An isoleucine on a helix, with acidic residues along the same helix and a hydrophobic patch beside it, marks this site on the FUZ/MON1/HPS1 first Longin domain-containing protein from the Asgard group. The binder is a nanobody. Every structure and binding effect described here is computed, not measured.

Target sequence: MTAEQPSGVSNAILDSTVLVLDSGELLWSPNRGTQEKWEEDVLFAGLMVALNQLFSSLYNENIYTIQSKDQRSIIVMYSKPENNWYLIARSRYTEKSVIYDLMEELGDTLSIGLGPTLSHDSANLDMIDYVIDNVISSFSG

Starting nanobody: QVQLQESGGGLVQPGGSLRLSCAASGSTVSRYVMGWYRQPPGKQREWVATIGINGFTLYADSVKGRFAISRDNAKNTVYLQMNDLKPEDTAVYYCNAMRRGVESWGQGTQVTVSS

Structure prediction before any mutation:
Amino acid sequence: MTAEQPSGVSNAILDSTVLVLDSGELLWSPNRGTQEKWEEDVLFAGLMVALNQLFSSLYNENIYTIQSKDQRSIIVMYSKPENNWYLIARSRYTEKSVIYDLMEELGDTLSIGLGPTLSHDSANLDMIDYVIDNVISSFSG
Amino acid sequence: QVQLQESGGGLVQPGGSLRLSCAASGSTVSRYVMGWYRQPPGKQREWVATIGINGFTLYADSVKGRFAISRDNAKNTVYLQMNDLKPEDTAVYYCNAMRRGVESWGQGTQVTVSS
């Protein structure tokens, strides 16, 4: 067990966070240095993109949120029509409005800073780290 | 629906400074992620700087250390302080606001850096 007791920020609000291309290719997660956790994020990202693409194909709509039966867990997807990417997160945080507000601010900030079209070669991973850390910190106070 | 109006552009010598303003109406800037973009002559619009709701800032590599974005909530205005200007900074500069994935854009202000 590493001494990775994070600040209260990452433990308090988001369990998993991924930035993924509409191809299903995982572009970023906080676990990109830990092979096991990265591989879990790859599966999560691919599943969510595939599910959203099926939903979009059938209904011409995009998934915003998925909740577990007991509402203990929620997945939120940030998307914009112009973007070729999604920001997707899972959370077990009790205040759902905080999760929604956080995801909107993260997505909006990344949309302005990164723009609508990303590729593996064009993504600025350090900028993504910086944005994620700063926005999450602002929600913890 | 927020409306944005840029001002402060003009002609300046290389090495000079300008401050651009982006006045907002219809809503408060404090609720938005705000940014500046620029479109150089004959090129596509490119991102310059962003200020987040909590005040953190981001800059494109080409302007880092020379430009500073700021927000004045009392005046409902976002600024771009541009120092050590270079001919390649010549562009139309646009202010942008985003909330819930919806963008609002200003009309742009021309900055020309030339001797």

Numbering runs sequentially along each chain, not by an antibody scheme. That isoleucine, target Ile112, starts out surrounded by binder Val33, Tyr37, Trp47, Thr50 and Met98.

## Round 1: G52A/L58V

In CDR2, Gly52 has no steady target contact, while Leu58 lies against target Met127, Tyr130 and Val131. In the computational screen, G52A/L58V is predicted to strengthen binding, and both changes are kept. Ala52 grazes target Thr109, Val58 retains Met127, and binder Phe56 trades Thr109 for Tyr130. The loop may settle more comfortably, though neither change can be credited alone.

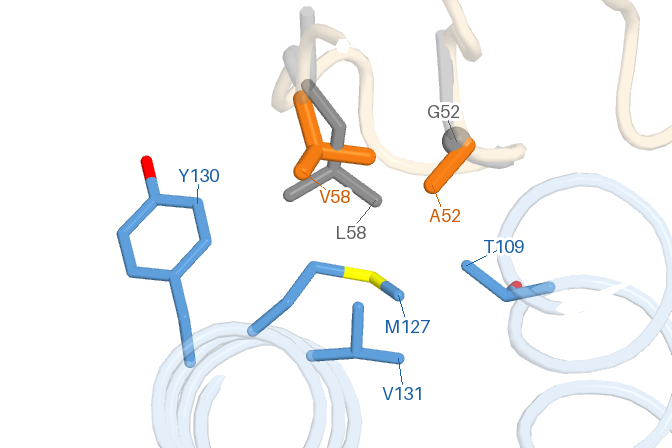
G52A/L58V near target Thr109, Met127, Tyr130 and Val131, with old side chains gray, new ones orange and target residues blue. In every panel, a dashed line is a polar contact in that particular model; only those that persist from model to model count as bonds in the text.

## Round 2: G35F

Gly35 in CDR1 only brushes target Ile112. Consider G35F: it is predicted to hurt binding badly relative to the best design so far. The variant has no reliable placement, probably because the ring takes space that Ile112 needs.

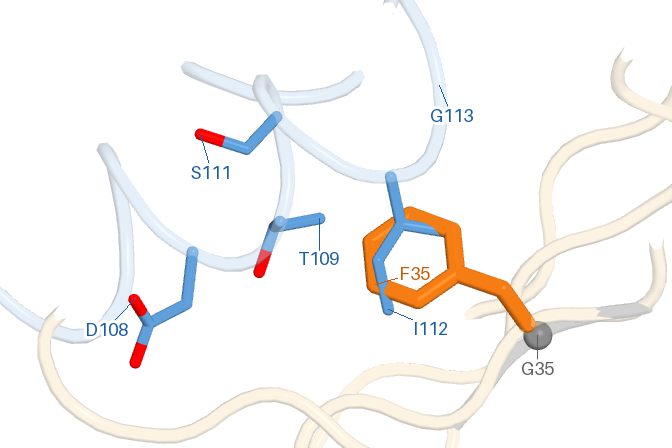
G35F laid onto the earlier pose, near target Thr109, Ile112 and Gly113.

## Round 3: V33A

Val33 in CDR1 contacts target Asp108, Thr109 and Ile112. V33A leaves the modelled hold on the target tighter and is carried forward. Ala33 keeps Asp108 and Thr109 but gives up Ile112, suggesting that a branched side chain crowds this helix.

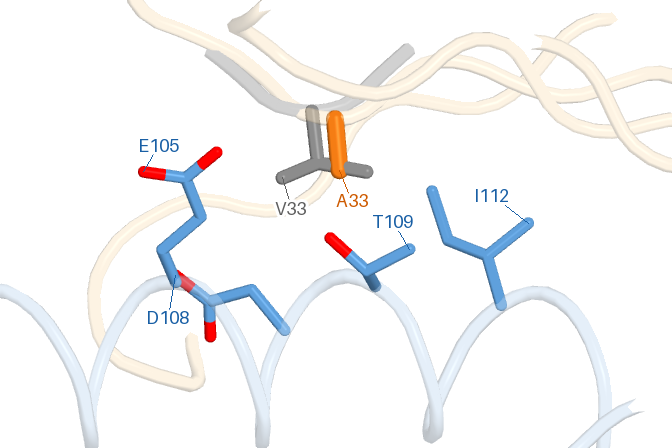
V33A beside target Asp108, Thr109 and Ile112.

## Round 4: M98R

Met98 in CDR3 stretches across target Lys80, Asp108, Ser111 and Ile112. As a variant of the best design so far, M98R is predicted to be a far weaker binder. No dependable complex emerges. A positive charge may be poorly tolerated between Lys80 and hydrophobic Ile112, despite the nearby aspartate.

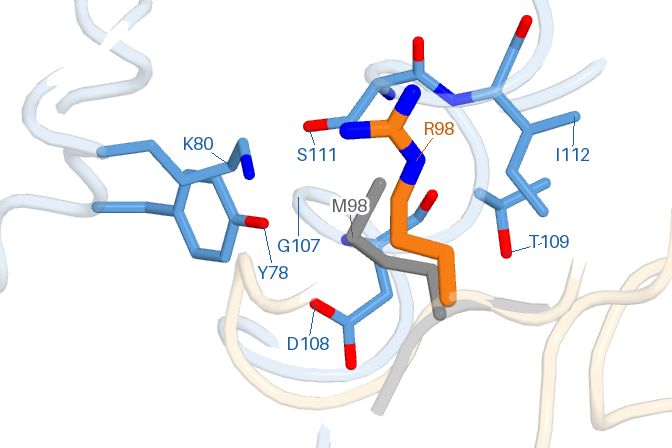
M98R superimposed on the earlier pose, among target Lys80, Asp108, Ser111 and Ile112.

## Round 5: E103D

Glu103 in CDR3 forms a salt bridge with target Lys80. Introduced into the binder, E103D gives a predicted affinity that is about the same, so glutamate stays. Asp103 keeps the bridge while sitting near the like-charged target Glu82. Either acid apparently reaches the flexible lysine.

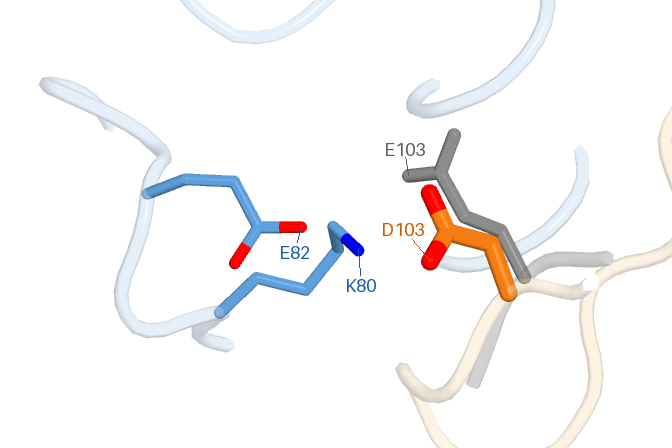
E103D with target Lys80 and Glu82.

## Round 6: F56Y

Phe56 in CDR2 rests on target Tyr130, Val131, Asn134 and Val135. The computed verdict on F56Y is strongly detrimental. Tyr56 loses Val135, binder Val58 loses a contact with target Tyr130, and binder Gly101 loses its backbone hydrogen bond to target Lys80. The added hydroxyl may fit poorly against this largely nonpolar patch.

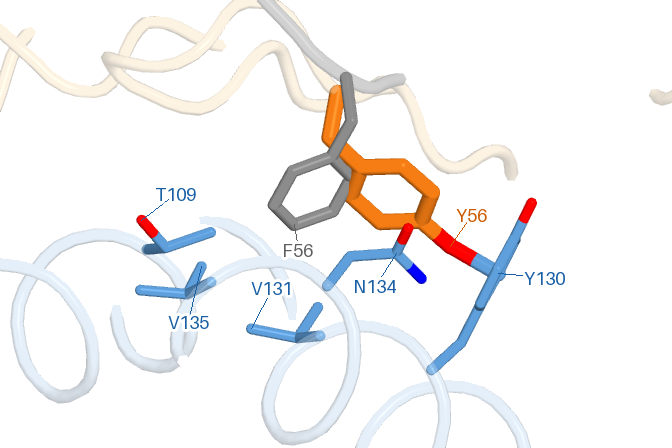
F56Y against target Tyr130, Val131, Asn134 and Val135.

## Round 7: A33Q/N96F

Binder Ala33 sits against target Asp108 and Thr109, and Asn96 in CDR3 just reaches target Ile112. The screen predicts that A33Q/N96F greatly weakens binding. The binder cannot be placed with confidence. Both changes add bulk facing the helix, so crowding by either is plausible.

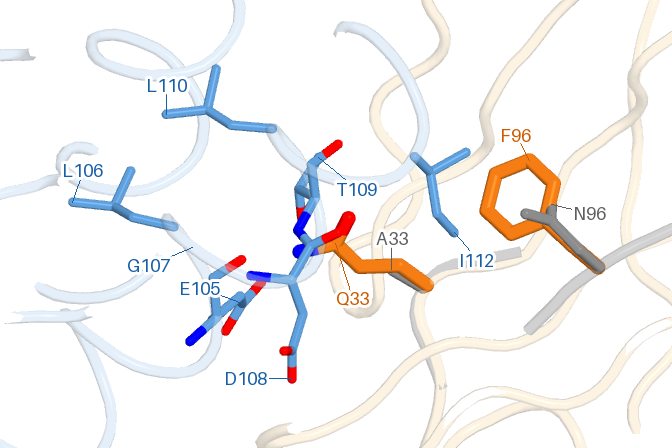
A33Q/N96F laid onto the earlier pose, along target Asp108, Thr109 and Ile112.

## Round 8: A52I/E103H

Binder Ala52 lightly touches target Thr109, and binder Glu103 pairs with target Lys80. As for A52I/E103H, it is expected to hurt binding severely. Its pose is uncertain. Isoleucine may overfill a small gap and histidine removes the charge that attracts Lys80, but their effects cannot be separated.

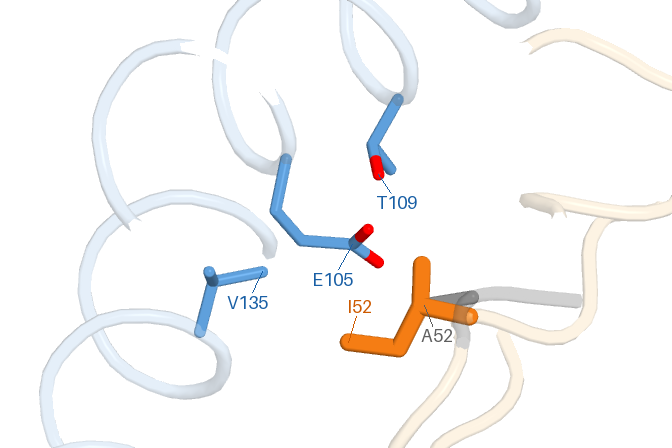
A52I near target Glu105, Thr109 and Val135.

## Round 9: I53R/F56L

In CDR2, Ile53 leans on target Glu105, and Phe56 covers target Tyr130, Val131, Asn134 and Val135. I53R/F56L leaves the predicted hold tighter, and both changes join the best design so far.

Arg53 still packs against Glu105, adds a salt bridge and a backbone hydrogen bond to it, and hydrogen-bonds to the backbone of target Asp101. Leu56 keeps the patch except Val135, and binder Ala52 settles onto target Thr109. Hydrogen bonds from binder Asn54 to target Asn134 and binder Gly101 to target Lys80 are lost. Matching an acidic surface with a positive charge is a likely benefit, though leucine may contribute too.

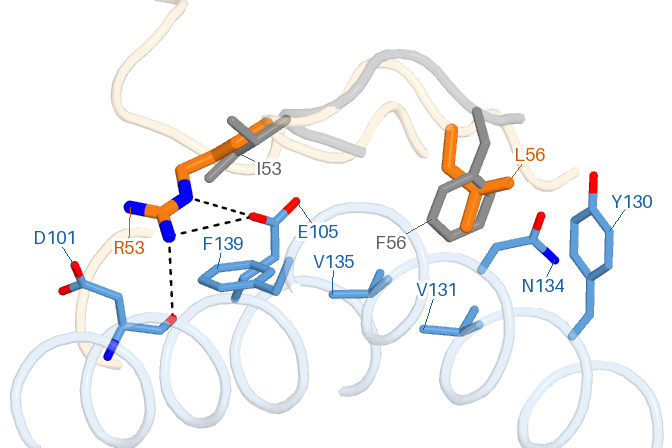
I53R/F56L with target Asp101, Glu105, Tyr130, Val131 and Asn134.

## Round 10: A33V/R99Y

Binder Ala33 now rests on target Asp108, which Arg99 in CDR3 only skims. Compared with the best design so far, A33V/R99Y is a much weaker binder in the model. Val33 regains target Thr109 and Ile112, while Tyr99 stays marginal. Binder Arg53 shifts from target Asp101 to Glu104 and Asp108, and binder Ala52 and Leu56 lose target Thr109 and Val131, respectively. Valine may displace CDR2, consistent with round 3, but losing a positive charge near Asp108 could also matter.

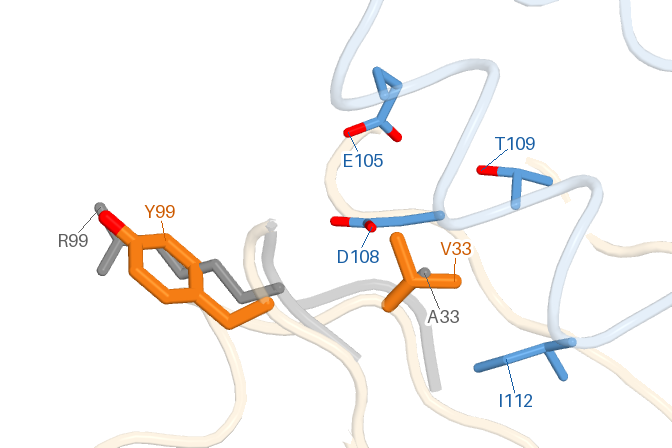
A33V/R99Y beside target Glu105, Asp108, Thr109 and Ile112.

## Round 11: R53S/M98Y

Binder Arg53 engages target Asp101 and Glu105, and binder Met98 spans target Lys80, Asp108, Ser111 and Ile112. Introducing R53S/M98Y gives a severely compromised predicted affinity. No trustworthy arrangement is found. Serine cannot form the salt bridge, and a rigid ring may not fit where methionine bends.

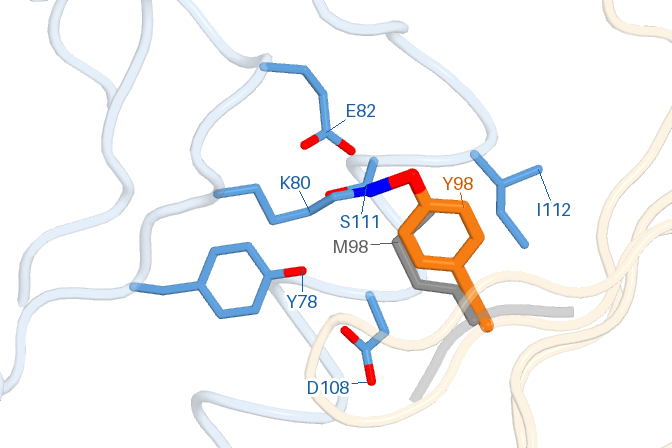
M98Y among target Tyr78, Lys80, Asp108 and Ile112.

## Round 12: M34F/T57S

Met34 in CDR1 and Thr57 in CDR2 scarcely reach target Ile112 and Tyr130, respectively. The computed verdict on M34F/T57S is inconsequential, and neither change is kept. Both contacts remain faint, suggesting that these side chains contribute little to the interface.

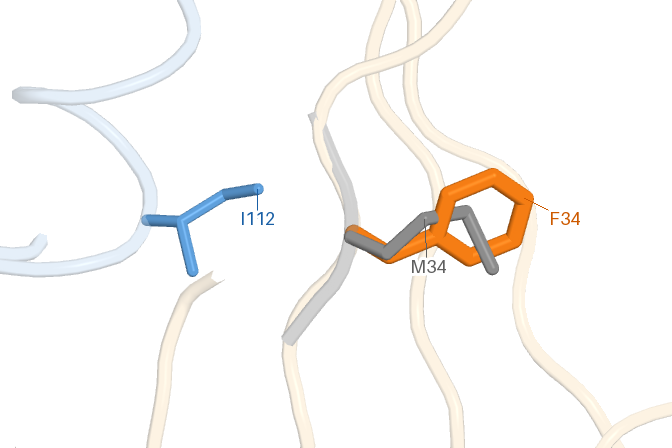
M34F near target Ile112.

## Round 13: R53K

Binder Arg53 bonds to target Glu105 and the Asp101 backbone. In the screen, R53K is predicted to leave binding essentially unchanged, so arginine stays. Lys53 keeps the packing and backbone hydrogen bond with Glu105, without the salt bridge or the Asp101 bond. A long, positive side chain may matter more than those particular links.

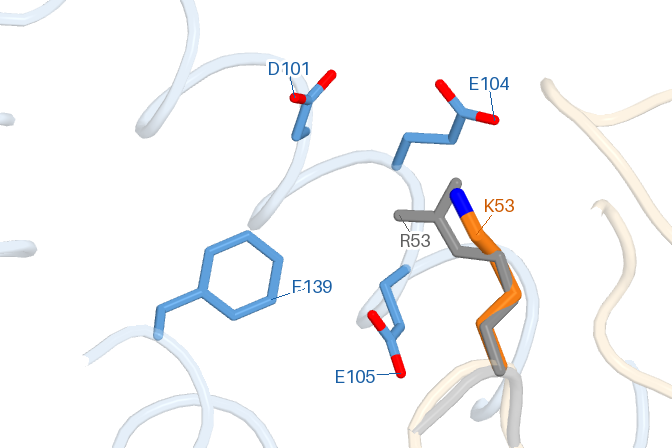
R53K with target Asp101, Glu104 and Glu105.

## Round 14: R53S/T57V

Binder Arg53 holds target Asp101 and Glu105, while binder Thr57 grazes target Tyr130. Taken together, R53S/T57V is predicted to hurt binding. Ser53 hardly reaches Glu105 and Val57 remains peripheral, although binder Arg100 gains a backbone hydrogen bond to target Glu104. Lost reach and charge at position 53 are the likelier cause, but that change is not isolated.

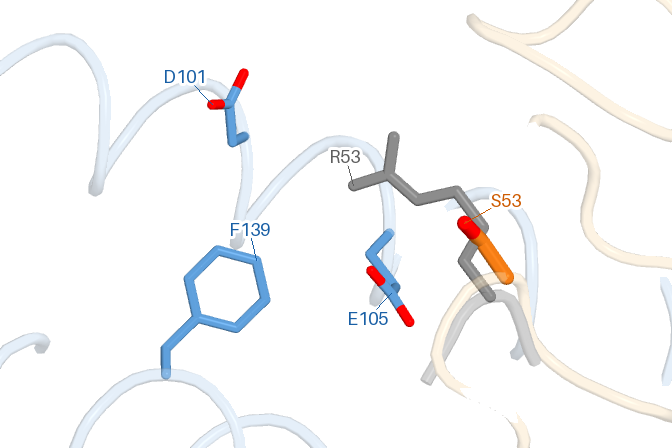
R53S near target Asp101, Glu105 and Phe139.

## Round 15: M98H

Binder Met98 contacts target Lys80, Asp108, Ser111 and Ile112. M98H leaves the modelled hold looser than in the best design so far. His98 keeps all those neighbors and adds a hydrogen bond to Lys80, so the contacts do not explain the loss. Methionine's flexible, nonpolar chain may simply fit better.

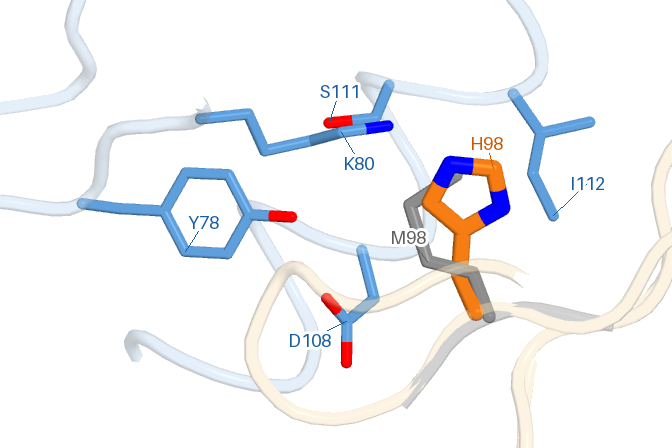
M98H among target Lys80, Asp108, Ser111 and Ile112.

## Round 16: G35S/L56F

Binder Gly35 brushes target Ile112, and binder Leu56 lies on target Tyr130, Val131 and Asn134. The G35S/L56F variant is predicted to be a far weaker binder. Its placement is unresolved. Since earlier designs accommodate Phe56, suspicion falls on Ser35, where even a small side chain may crowd Ile112.

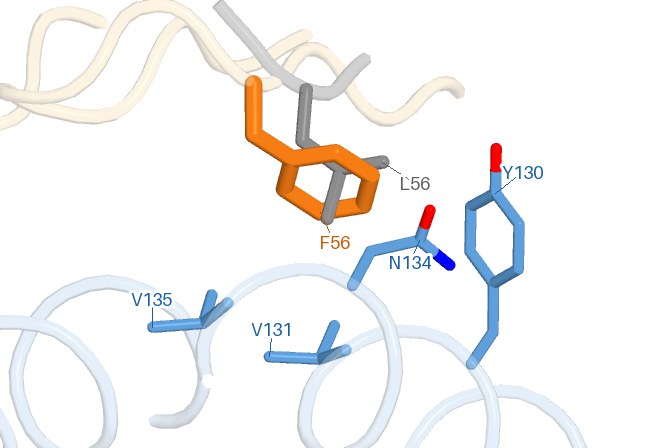
L56F against target Tyr130, Val131, Asn134 and Val135.

## Round 17: T57I/R100Y

Binder Thr57 skims target Tyr130. Arg100 in CDR3 makes a salt bridge with target Glu104 and a backbone hydrogen bond to target Asp108. Introduced together, T57I/R100Y gives a reduced predicted affinity. Ile57 stays marginal, and Tyr100 keeps the Glu104 packing and the backbone bond but not the bridge. Binder Arg53 also releases target Asp101. The missing charge pair is the probable cost, though neither change is tested alone.

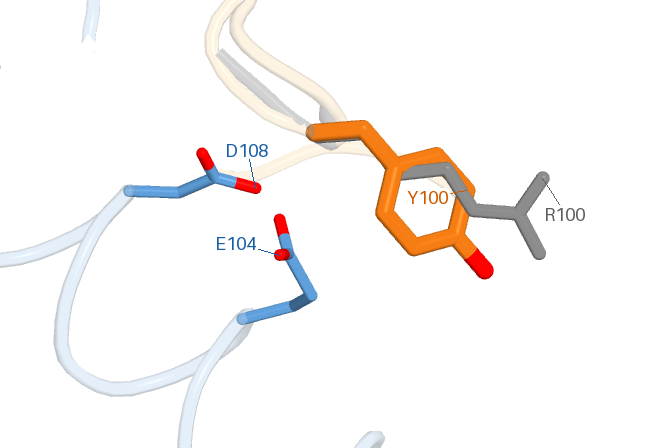
R100Y with target Glu104 and Asp108.

## The resulting design

The best design overall comes from round 9 and carries V33A/G52A/I53R/F56L/L58V. It is predicted to bind far better than the start, with a confidently modelled interface.

Final sequence: QVQLQESGGGLVQPGGSLRLSCAASGSTVSRYAMGWYRQPPGKQREWVATIARNGLTVYADSVKGRFAISRDNAKNTVYLQMNDLKPEDTAVYYCNAMRRGVESWGQGTQVTVSS

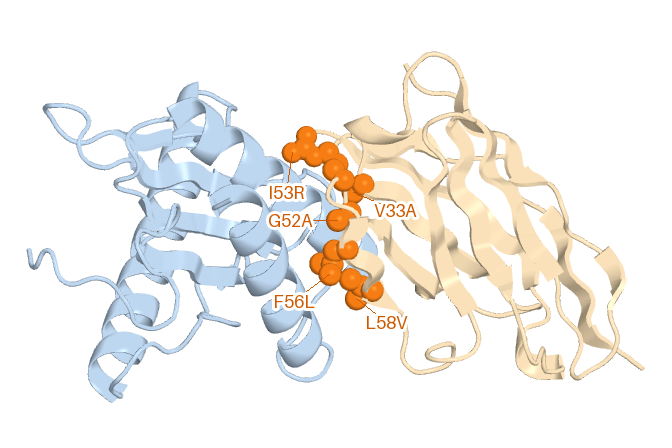
The final complex, with the target pale blue, the binder pale orange and side chains that differ from the start as orange spheres.

## What this target wants

The predictions favor a close hydrophobic fit around target Ile112, supplied by binder Tyr37, Trp47, Thr50 and Met98. At position 98, methionine is preferred to arginine or histidine. Nearby, small binder residues fare best: Ala33, Gly35 and, on evidence from paired changes only, Ala52. Binder Leu56 and Val58 cover the target patch of Met127, Tyr130 and Val131 with modest nonpolar side chains.

Around that core, the predictions favor complementary charges: arginine or lysine at binder position 53 for target Glu105, binder Arg100 for target Glu104, and either acid at binder position 103 for target Lys80. They argue against tyrosine at binder position 56, against giving up those charges, and against adding bulk where the binder meets the helix bearing Ile112.